The target is a DUF6879 domain-containing protein from Actinomycetes, possibly a single domain of it.

Target sequence: MPDFIDDATFGSYFEEFAHVAWRLETRRGYASDRAGERYQLFLAGRLPLDTTRPWCVNVRKQTEQGKRFERVRLVDDPPTEEQRFLFAGAASNNAAGEDIRNMWRADAERVGLPAEDFWLFDSRFALRMHFDSADGYLGAELIDDPAQVLRYCRIRDAAWHHALPREEFGRLLTT

Starting minibinder: MEDEEEKLKELIERAEEIAKSEDALEKAEELANEYYDDFKEYINKGYFILFVFYLVKDAIRKRER

The predicted pose of the binder on its target:
Amino acid sequence: MPDFIDDATFGSYFEEFAHVAWRLETRRGYASDRAGERYQLFLAGRLPLDTTRPWCVNVRKQTEQGKRFERVRLVDDPPTEEQRFLFAGAASNNAAGEDIRNMWRADAERVGLPAEDFWLFDSRFALRMHFDSADGYLGAELIDDPAQVLRYCRIRDAAWHHALPREEFGRLLTT
Amino acid sequence: MEDEEEKLKELIERAEEIAKSEDALEKAEELANEYYDDFKEYINKGYFILFVFYLVKDAIRKRER
Repeated sequence: MPDFIDDATFGSYFEEFAHVAWRLETRRGYASDRAGERYQLFLAGRLPLDTTRPWCVNVRKQTEQGKRFERVRLVDDPPTEEQRFLFAGAASNNAAGEDIRNMWRADAERVGLPAEDFWLFDSRFALRMHFDSADGYLGAELIDDPAQVLRYCRIRDAAWHHALPREEFGRLLTT
Repeated sequence: MEDEEEKLKELIERAEEIAKSEDALEKAEELANEYYDDFKEYINKGYFILFVFYLVKDAIRKRER
């Protein structure tokens, strides 16, 4: 079992980074999303735009300083219900200043992106995220070996080059 | 891949050497520009400069401890 960083340390990285926090999201679903109140609101057609959530508050604080929060999410064709939820919910993240882009899973496979969830900070270190077979979050492993960091940088650049901005990807979902 | 590992090792050693100078952070971009052609496949130049910048900055921090 990897040595996982504690929750307080994990959270601190999202305030302490200098330039960019970048995430790849590769799973078909996440247990924490399914368990949340927002998912139930989504299923009821009542998911509001809400930038007052703690994550969005921090995103605004950091992006107002010129830092960037960026992600690429892999999406199945057709999208799962959880992926539709994630797309709908990202409107709040985007309103707070986070650039969440999307990419078809088939395109990610064609490009050779790995099935790894991670956060990459400042091209300096990564947090490799681990999940169980039920999509439950297990923890994050700190990766700061330069060769591994460079590998994550290449994954980020490939994903970011091919991913579509929210508005553009959204048009593909409504056709 | 093996050539890239050797180039990365060389780059790290150069970053450690540059970290000894007073203008190390100013030299970090020059170092990144010197090595970019060896790594440019699938990496944006601005992000590569940031990668090299933190190689140098972390080397400075290690020396000061």

None of these binders has been made or tested, and every structure and binding outcome here is a computed prediction.

How does a candidate with the binder edit Asp58Glu fare against its parent, the starting design? It is predicted to fare worse. Asp58, on the binder's third helix, forms a salt bridge with the target's Arg124. Glutamate keeps the charge but adds a carbon, and the candidate has no reliable placement on the target, so reach may matter as well as charge. Asp58 stays.

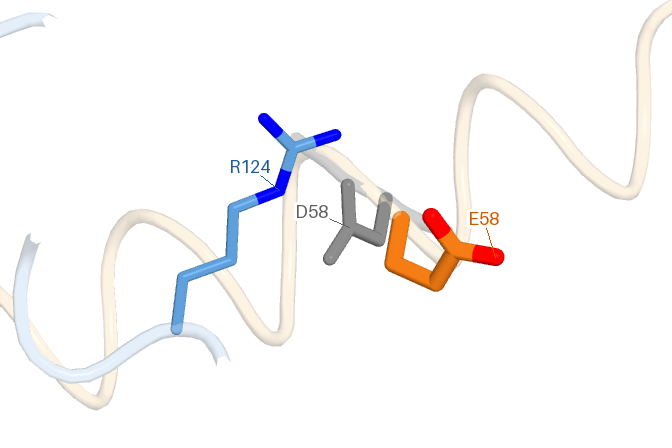
Asp58Glu beside the target's Arg124, with the old side chain in gray, the new one in orange and target residues in blue. The close-ups each come from a single predicted structure, whose polar contacts are dashed; the text goes by what most predictions agree on, which may be fewer bonds.

Does Leu50Glu/Lys57Ile strengthen, weaken or preserve binding? It strengthens it, by this prediction. Both positions are on the third helix. Leu50 rests against the target's His19, Asp122 and Ser123, whereas Glu50 lies against the last two and hydrogen bonds to Ser123. That bond may suit this polar loop, despite the like charge of Asp122 nearby.

Position 57 has no lasting target contact as either residue, and the binder's Tyr47 loses its hydrogen bonds to the target's Arg68 and Glu70. Neither edit can take sole credit, and both go forward in the new parent.

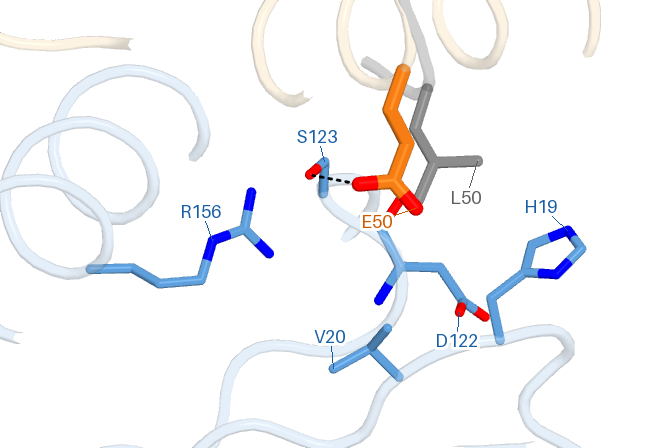
Leu50Glu with the target's His19, Val20, Asp122, Ser123 and Arg156.

True or false: compared with the parent, Glu50Asn changes binding very little. False; predicted binding deteriorates sharply. Asparagine removes the charge next to the target's Asp122, but it is also shorter and may not reach Ser123 as glutamate does. No convincing complex emerges, and Glu50 remains.

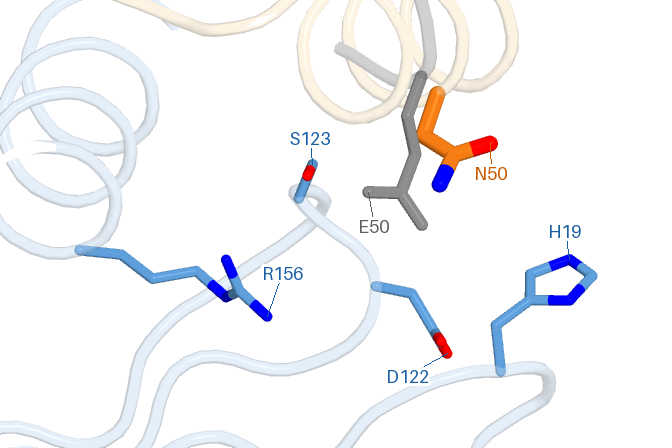
Glu50Asn with the target's His19, Asp122, Ser123 and Arg156.

How does Tyr54Ile fare against the parent? It is predicted to fare far worse. Tyr54, a helical turn beyond Glu50, lays its ring against the target's Asp122 and Arg124. Isoleucine offers neither a flat face nor a polar tip to these charged residues, which may explain why the binder's position becomes uncertain. The edit is dropped.

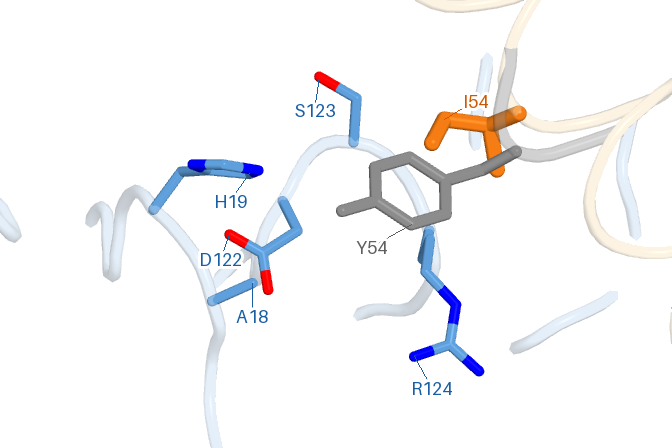
Tyr54Ile with the target's Ala18, His19, Asp122, Ser123 and Arg124.

Is Leu8Phe/Tyr47Phe likely to strengthen, weaken or preserve binding? It weakens it greatly, by this estimate. Leu8, on the binder's first helix, touches the target's Ala147 and Leu150, while Tyr47, on the third, leans on Arg156 and Asp157. The candidate has no dependable binding geometry. Extra bulk at 8 or the missing hydroxyl at 47 could be responsible, and neither edit is kept.

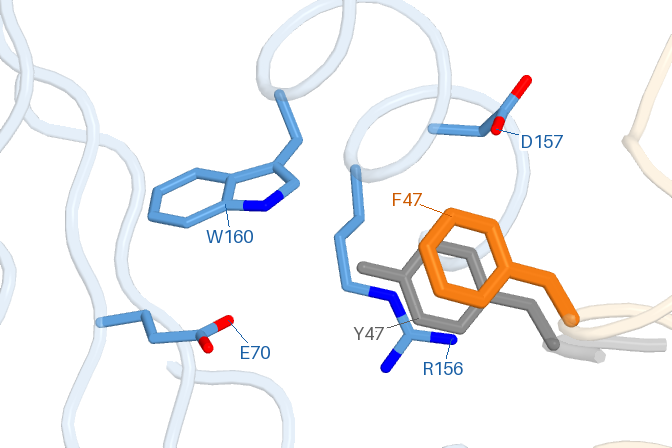
Tyr47Phe with the target's Glu70, Arg156, Asp157 and Trp160.

True or false: Glu4Phe makes little difference to binding. True, as predicted here. On the first helix, Glu4's salt bridge with the target's Arg154 gives way to a ring packed against Ala147 and Leu150.

Elsewhere, the binder's Leu8 reaches the target's Pro146, Ile43 reaches Leu150, and Tyr42 gains a backbone hydrogen bond with Arg154. Meanwhile, the binder's Tyr47 and Glu50 no longer pack against Asp157 and Ser123, respectively. Gains and losses appear to cancel, and the parent stands.

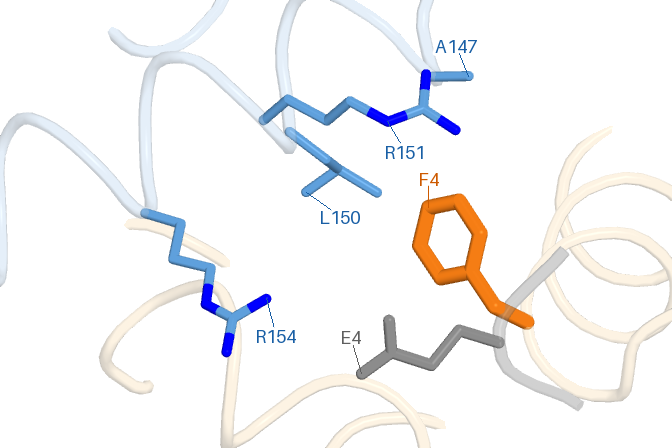
Glu4Phe with the target's Ala147, Leu150, Arg151 and Arg154.

How does the Glu50Ile candidate compare with the parent? It fares worse in the prediction. Isoleucine's side chain cannot make Glu50's hydrogen bond to the target's Ser123, and the complex is left poorly defined. Simply removing the like charge beside Asp122 does not seem to help, so glutamate stays.

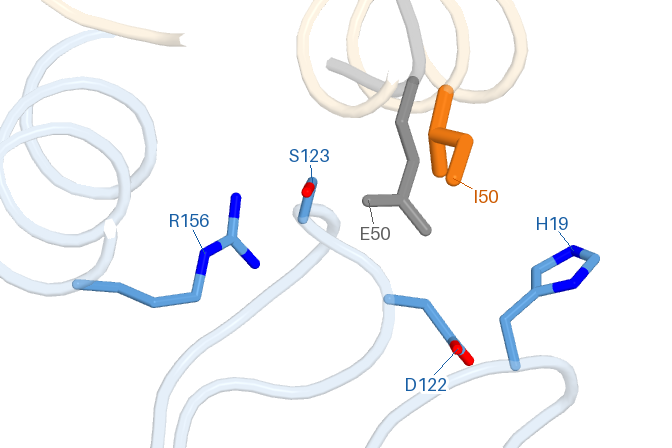
Glu50Ile with the target's His19, Asp122, Ser123 and Arg156.

Does Glu41Gln/Tyr54Gln strengthen, weaken or preserve binding? It weakens it, by this estimate. Glu41, in the loop before the binder's third helix, has no consistent partner, while Gln41 makes a backbone hydrogen bond to the target's Arg154. Gln54 still lies against Asp122 and Arg124. The binder's Phe39 also gains a backbone hydrogen bond to Arg154, and Asp58 packs against Arg124.

These additions do not explain the decline. Glutamine may be a poorer surface than the tyrosine ring, though the paired edits leave that open. Both are discarded.

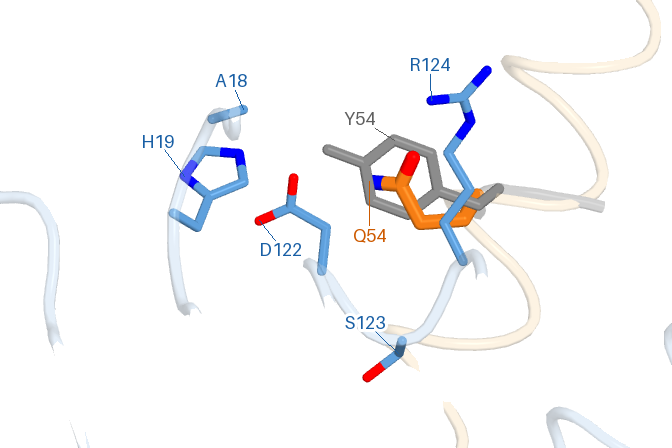
Tyr54Gln with the target's Ala18, His19, Asp122, Ser123 and Arg124.

True or false: Ile43Lys/Glu50Asp leaves binding much as it is. False; modelled binding deteriorates. The binder's loop residue Ile43 sits against the target's Cys153, a nonpolar contact that lysine may suit poorly. Aspartate keeps Glu50's charge but shortens its reach toward the target's Ser123. With no trustworthy placement to inspect, either edit could be the cause, and the parent is unchanged.

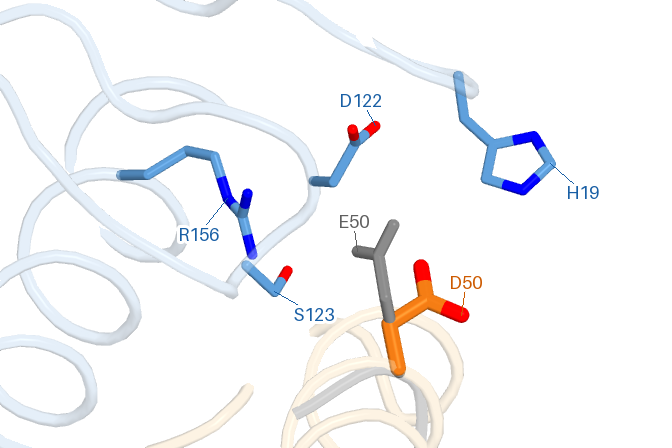
Glu50Asp with the target's His19, Asp122, Ser123 and Arg156.

How does Tyr42Val/Ile43Lys fare against the parent? It is expected to fare worse. In the parent's loop, Tyr42 packs against the target's Arg154 and Ile43 against Cys153. Val42 only grazes Leu150, Arg154 and Asp157, and Lys43 just brushes Asp157. The binder's Glu41 now leans on Arg154, but that apparently cannot make up for the looser fit. Neither edit is carried forward.

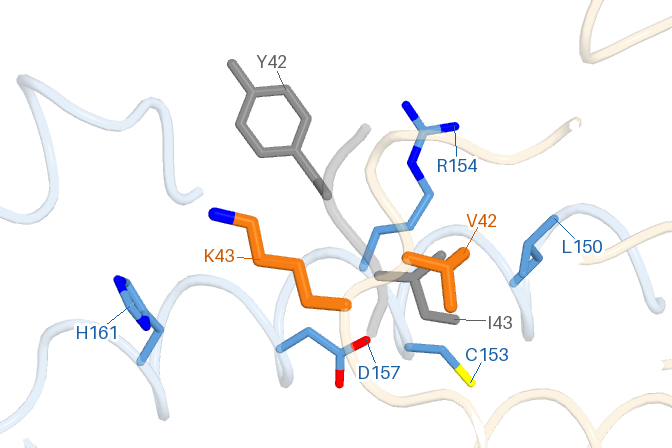
Tyr42Val/Ile43Lys with the target's Leu150, Cys153, Arg154, Asp157 and His161.

What is the best estimate for Phe51Ile: stronger, weaker or unchanged binding? Much weaker, by this prediction. Phe51, on the third helix, covers a hydrophobic patch formed by the target's Pro146, Val149 and Leu150. Isoleucine is also hydrophobic but smaller and differently shaped, and the binder finds no convincing seat. The patch seems to need the broad ring, which stays.

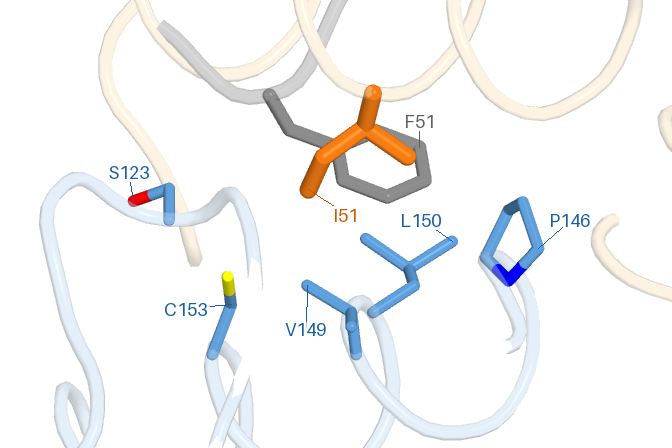
Phe51Ile with the target's Ser123, Pro146, Val149, Leu150 and Cys153.

True or false: Tyr47Trp/Arg61Tyr changes binding very little. True, according to the prediction. Trp47 keeps tyrosine's contacts with the target's Arg156 and Asp157 and extends to Trp160. Farther along the third helix, Arg61 holds a positive charge near the target's positive Arg124, while the neutral Tyr61 makes only glancing contact with it. Both changes look helpful, so the contacts do not explain the tie. The parent is retained.

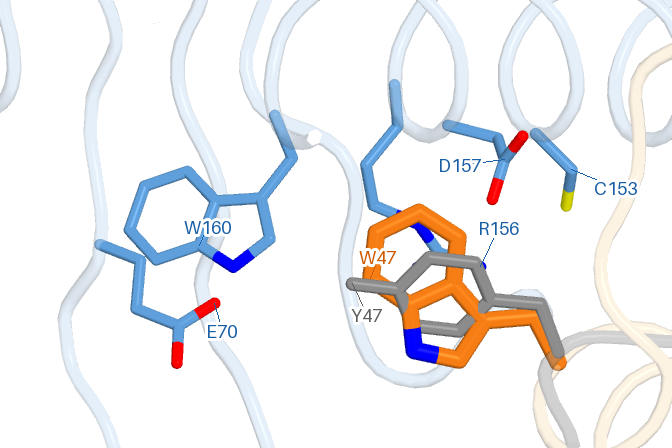
Tyr47Trp with the target's Glu70, Cys153, Arg156, Asp157 and Trp160.

How does Tyr54Leu fare beside the parent? It is predicted to fare far worse. As with isoleucine, taking the ring away from the target's Asp122 and Arg124 leaves no well-defined complex. Leucine branches farther from the backbone, so the shared problem is probably a smaller, purely nonpolar side chain on a charged surface. Tyr54 stays.

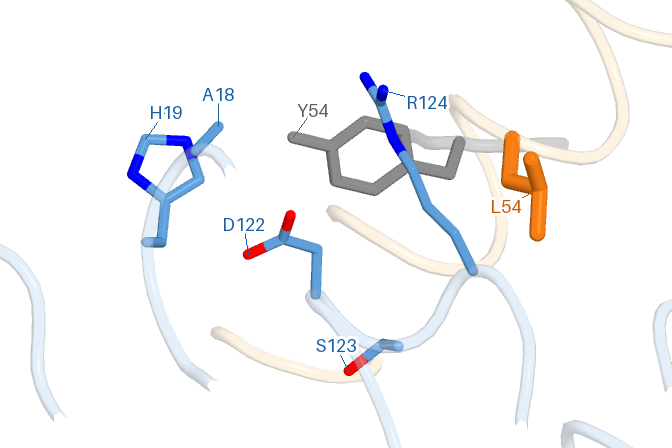
Tyr54Leu with the target's Ala18, His19, Asp122, Ser123 and Arg124.

Does Glu41Asp/Phe51Gln strengthen, weaken or preserve binding? It weakens it severely, by this estimate. The parent's Glu41 has no regular target contact, whereas Phe51 covers the target's Pro146, Val149 and Leu150. The candidate cannot be placed with confidence. A polar amide on that hydrophobic patch is the likelier cause, in line with Phe51Ile, although Glu41Asp may contribute. Both edits are dropped.

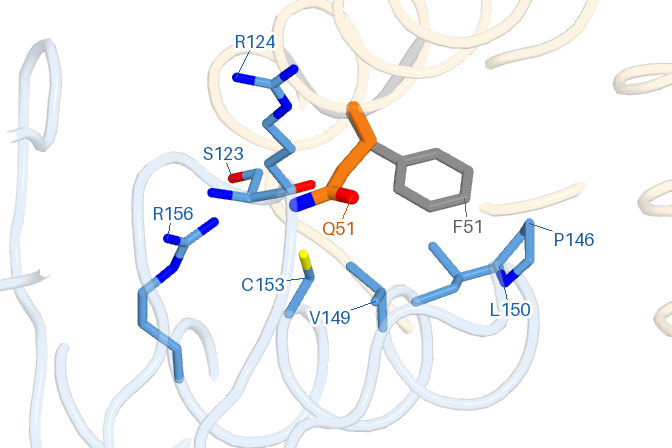
Phe51Gln, laid onto the parent's pose, with the target's Ser123, Arg124, Pro146, Val149, Leu150, Cys153 and Arg156.

True or false: Arg61Asp has little effect on binding. False; predicted binding improves. Reversing the charge turns a likely repulsion from the target's Arg124 into a salt bridge, alongside the one from the binder's Asp58. Phe39, on the binder's second helix, also gains a backbone hydrogen bond to the target's Arg154. Since the earlier pair with neutral Tyr61 only tied, attraction may count for more than relief from repulsion. This candidate becomes the parent.

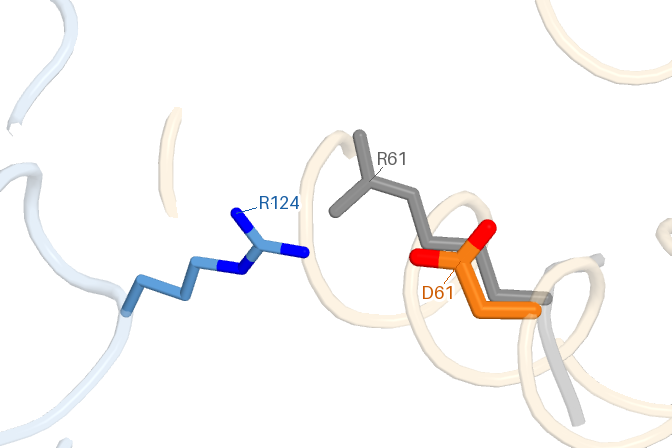
Arg61Asp beside the target's Arg124.

How does Tyr47Asn fare against this parent? It is predicted to fare better. Tyr47 packs against the target's Arg156 and Asp157. The smaller Asn47 keeps the Arg156 contact and hydrogen bonds to Asp157. A well-placed polar group seems more useful here than ring area, which also fits the lack of gain from the candidates carrying phenylalanine or tryptophan. Asn47 joins the parent.

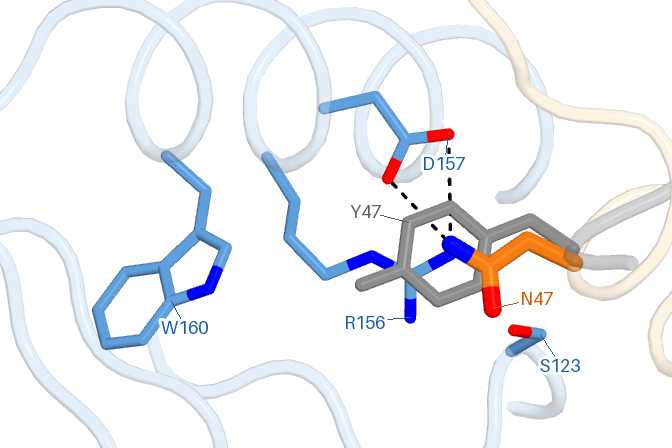
Tyr47Asn with the target's Ser123, Arg156, Asp157 and Trp160.

Would Asp58Asn strengthen, weaken or preserve binding? It weakens it, by this estimate. Asparagine is about the size of aspartate and still hydrogen bonds to the target's Arg124, but without the charge there is no salt bridge. Together with Asp58Glu, this suggests that the position needs both a negative charge and a short side chain. Asp58 is kept.

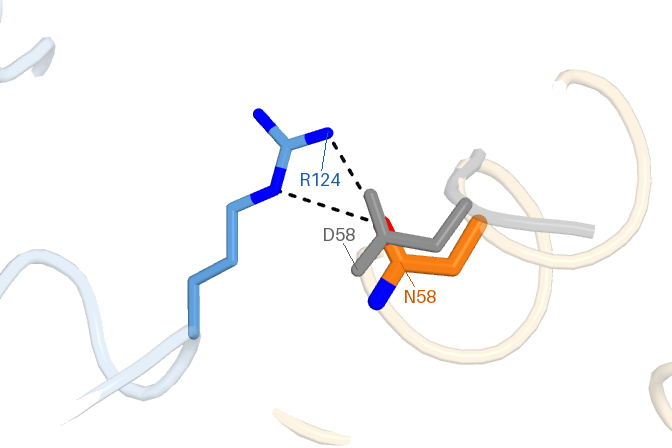
Asp58Asn beside the target's Arg124.

True or false: on the parent that now carries Asp61 and Asn47, Glu4Phe changes binding very little. False; computed binding deteriorates. The salt bridge to the target's Arg154 is lost again, and this time Phe4 packs against Leu150 without Ala147. The binder's Ile43 also reaches Leu150, but the other earlier gains do not recur. The compensation may be too thin in this setting, so Glu4 stays.

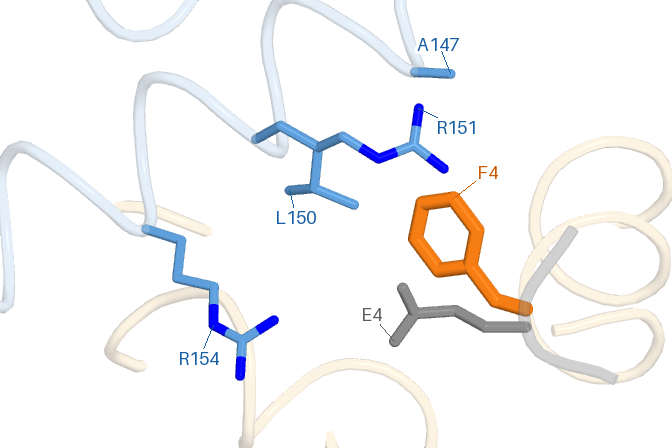
Glu4Phe with the target's Ala147, Leu150, Arg151 and Arg154.

The best design overall carries Tyr47Asn/Leu50Glu/Lys57Ile/Arg61Asp. It is predicted to bind far better than the starting design, with a confidently modelled interface.

Final sequence: MEDEEEKLKELIERAEEIAKSEDALEKAEELANEYYDDFKEYINKGNFIEFVFYLVIDAIDKRER

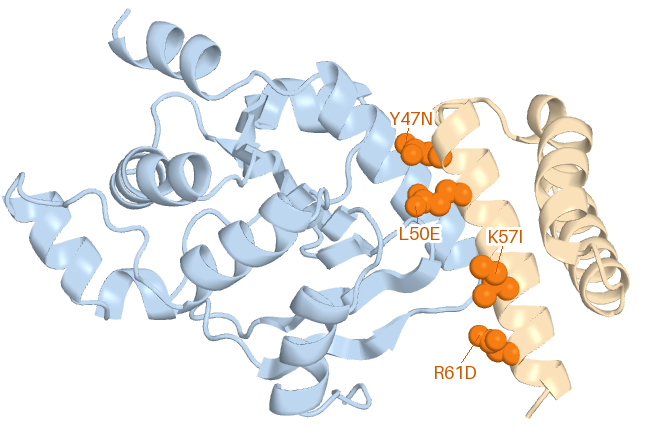
The whole final complex, with the target in pale blue, the binder in pale orange and the side chains that differ from the start as orange spheres.

The predictions favor a binder whose third helix carries most of the interface. At its center, Phe51 covers the target's Pro146, Val149 and Leu150, and Tyr54 lies against Asp122 and Arg124. Both positions appear to want aromatic rings, and smaller side chains are best avoided. The binder's Leu8, Ile12, Phe39 and Leu55 add nonpolar contacts along the same target helix that Phe51 covers.

Around that center, the predictions favor polar side chains of the right length and charge. The target's Arg124 suits aspartates at binder positions 58 and 61, while a longer or neutral residue at 58 and a positive one at 61 do less well. Glu50 reaches the target's Ser123, Asn47 bonds to Asp157, and Glu4 pairs with Arg154. In the binder's loop, Tyr42 and Ile43 are worth keeping against the target's Arg154 and Cys153, though the evidence comes only from paired edits. Ile57 has no steady contact and no separately established role. Beyond the central patch, the predictions give little reason to trade a well-matched polar contact for more hydrophobic bulk.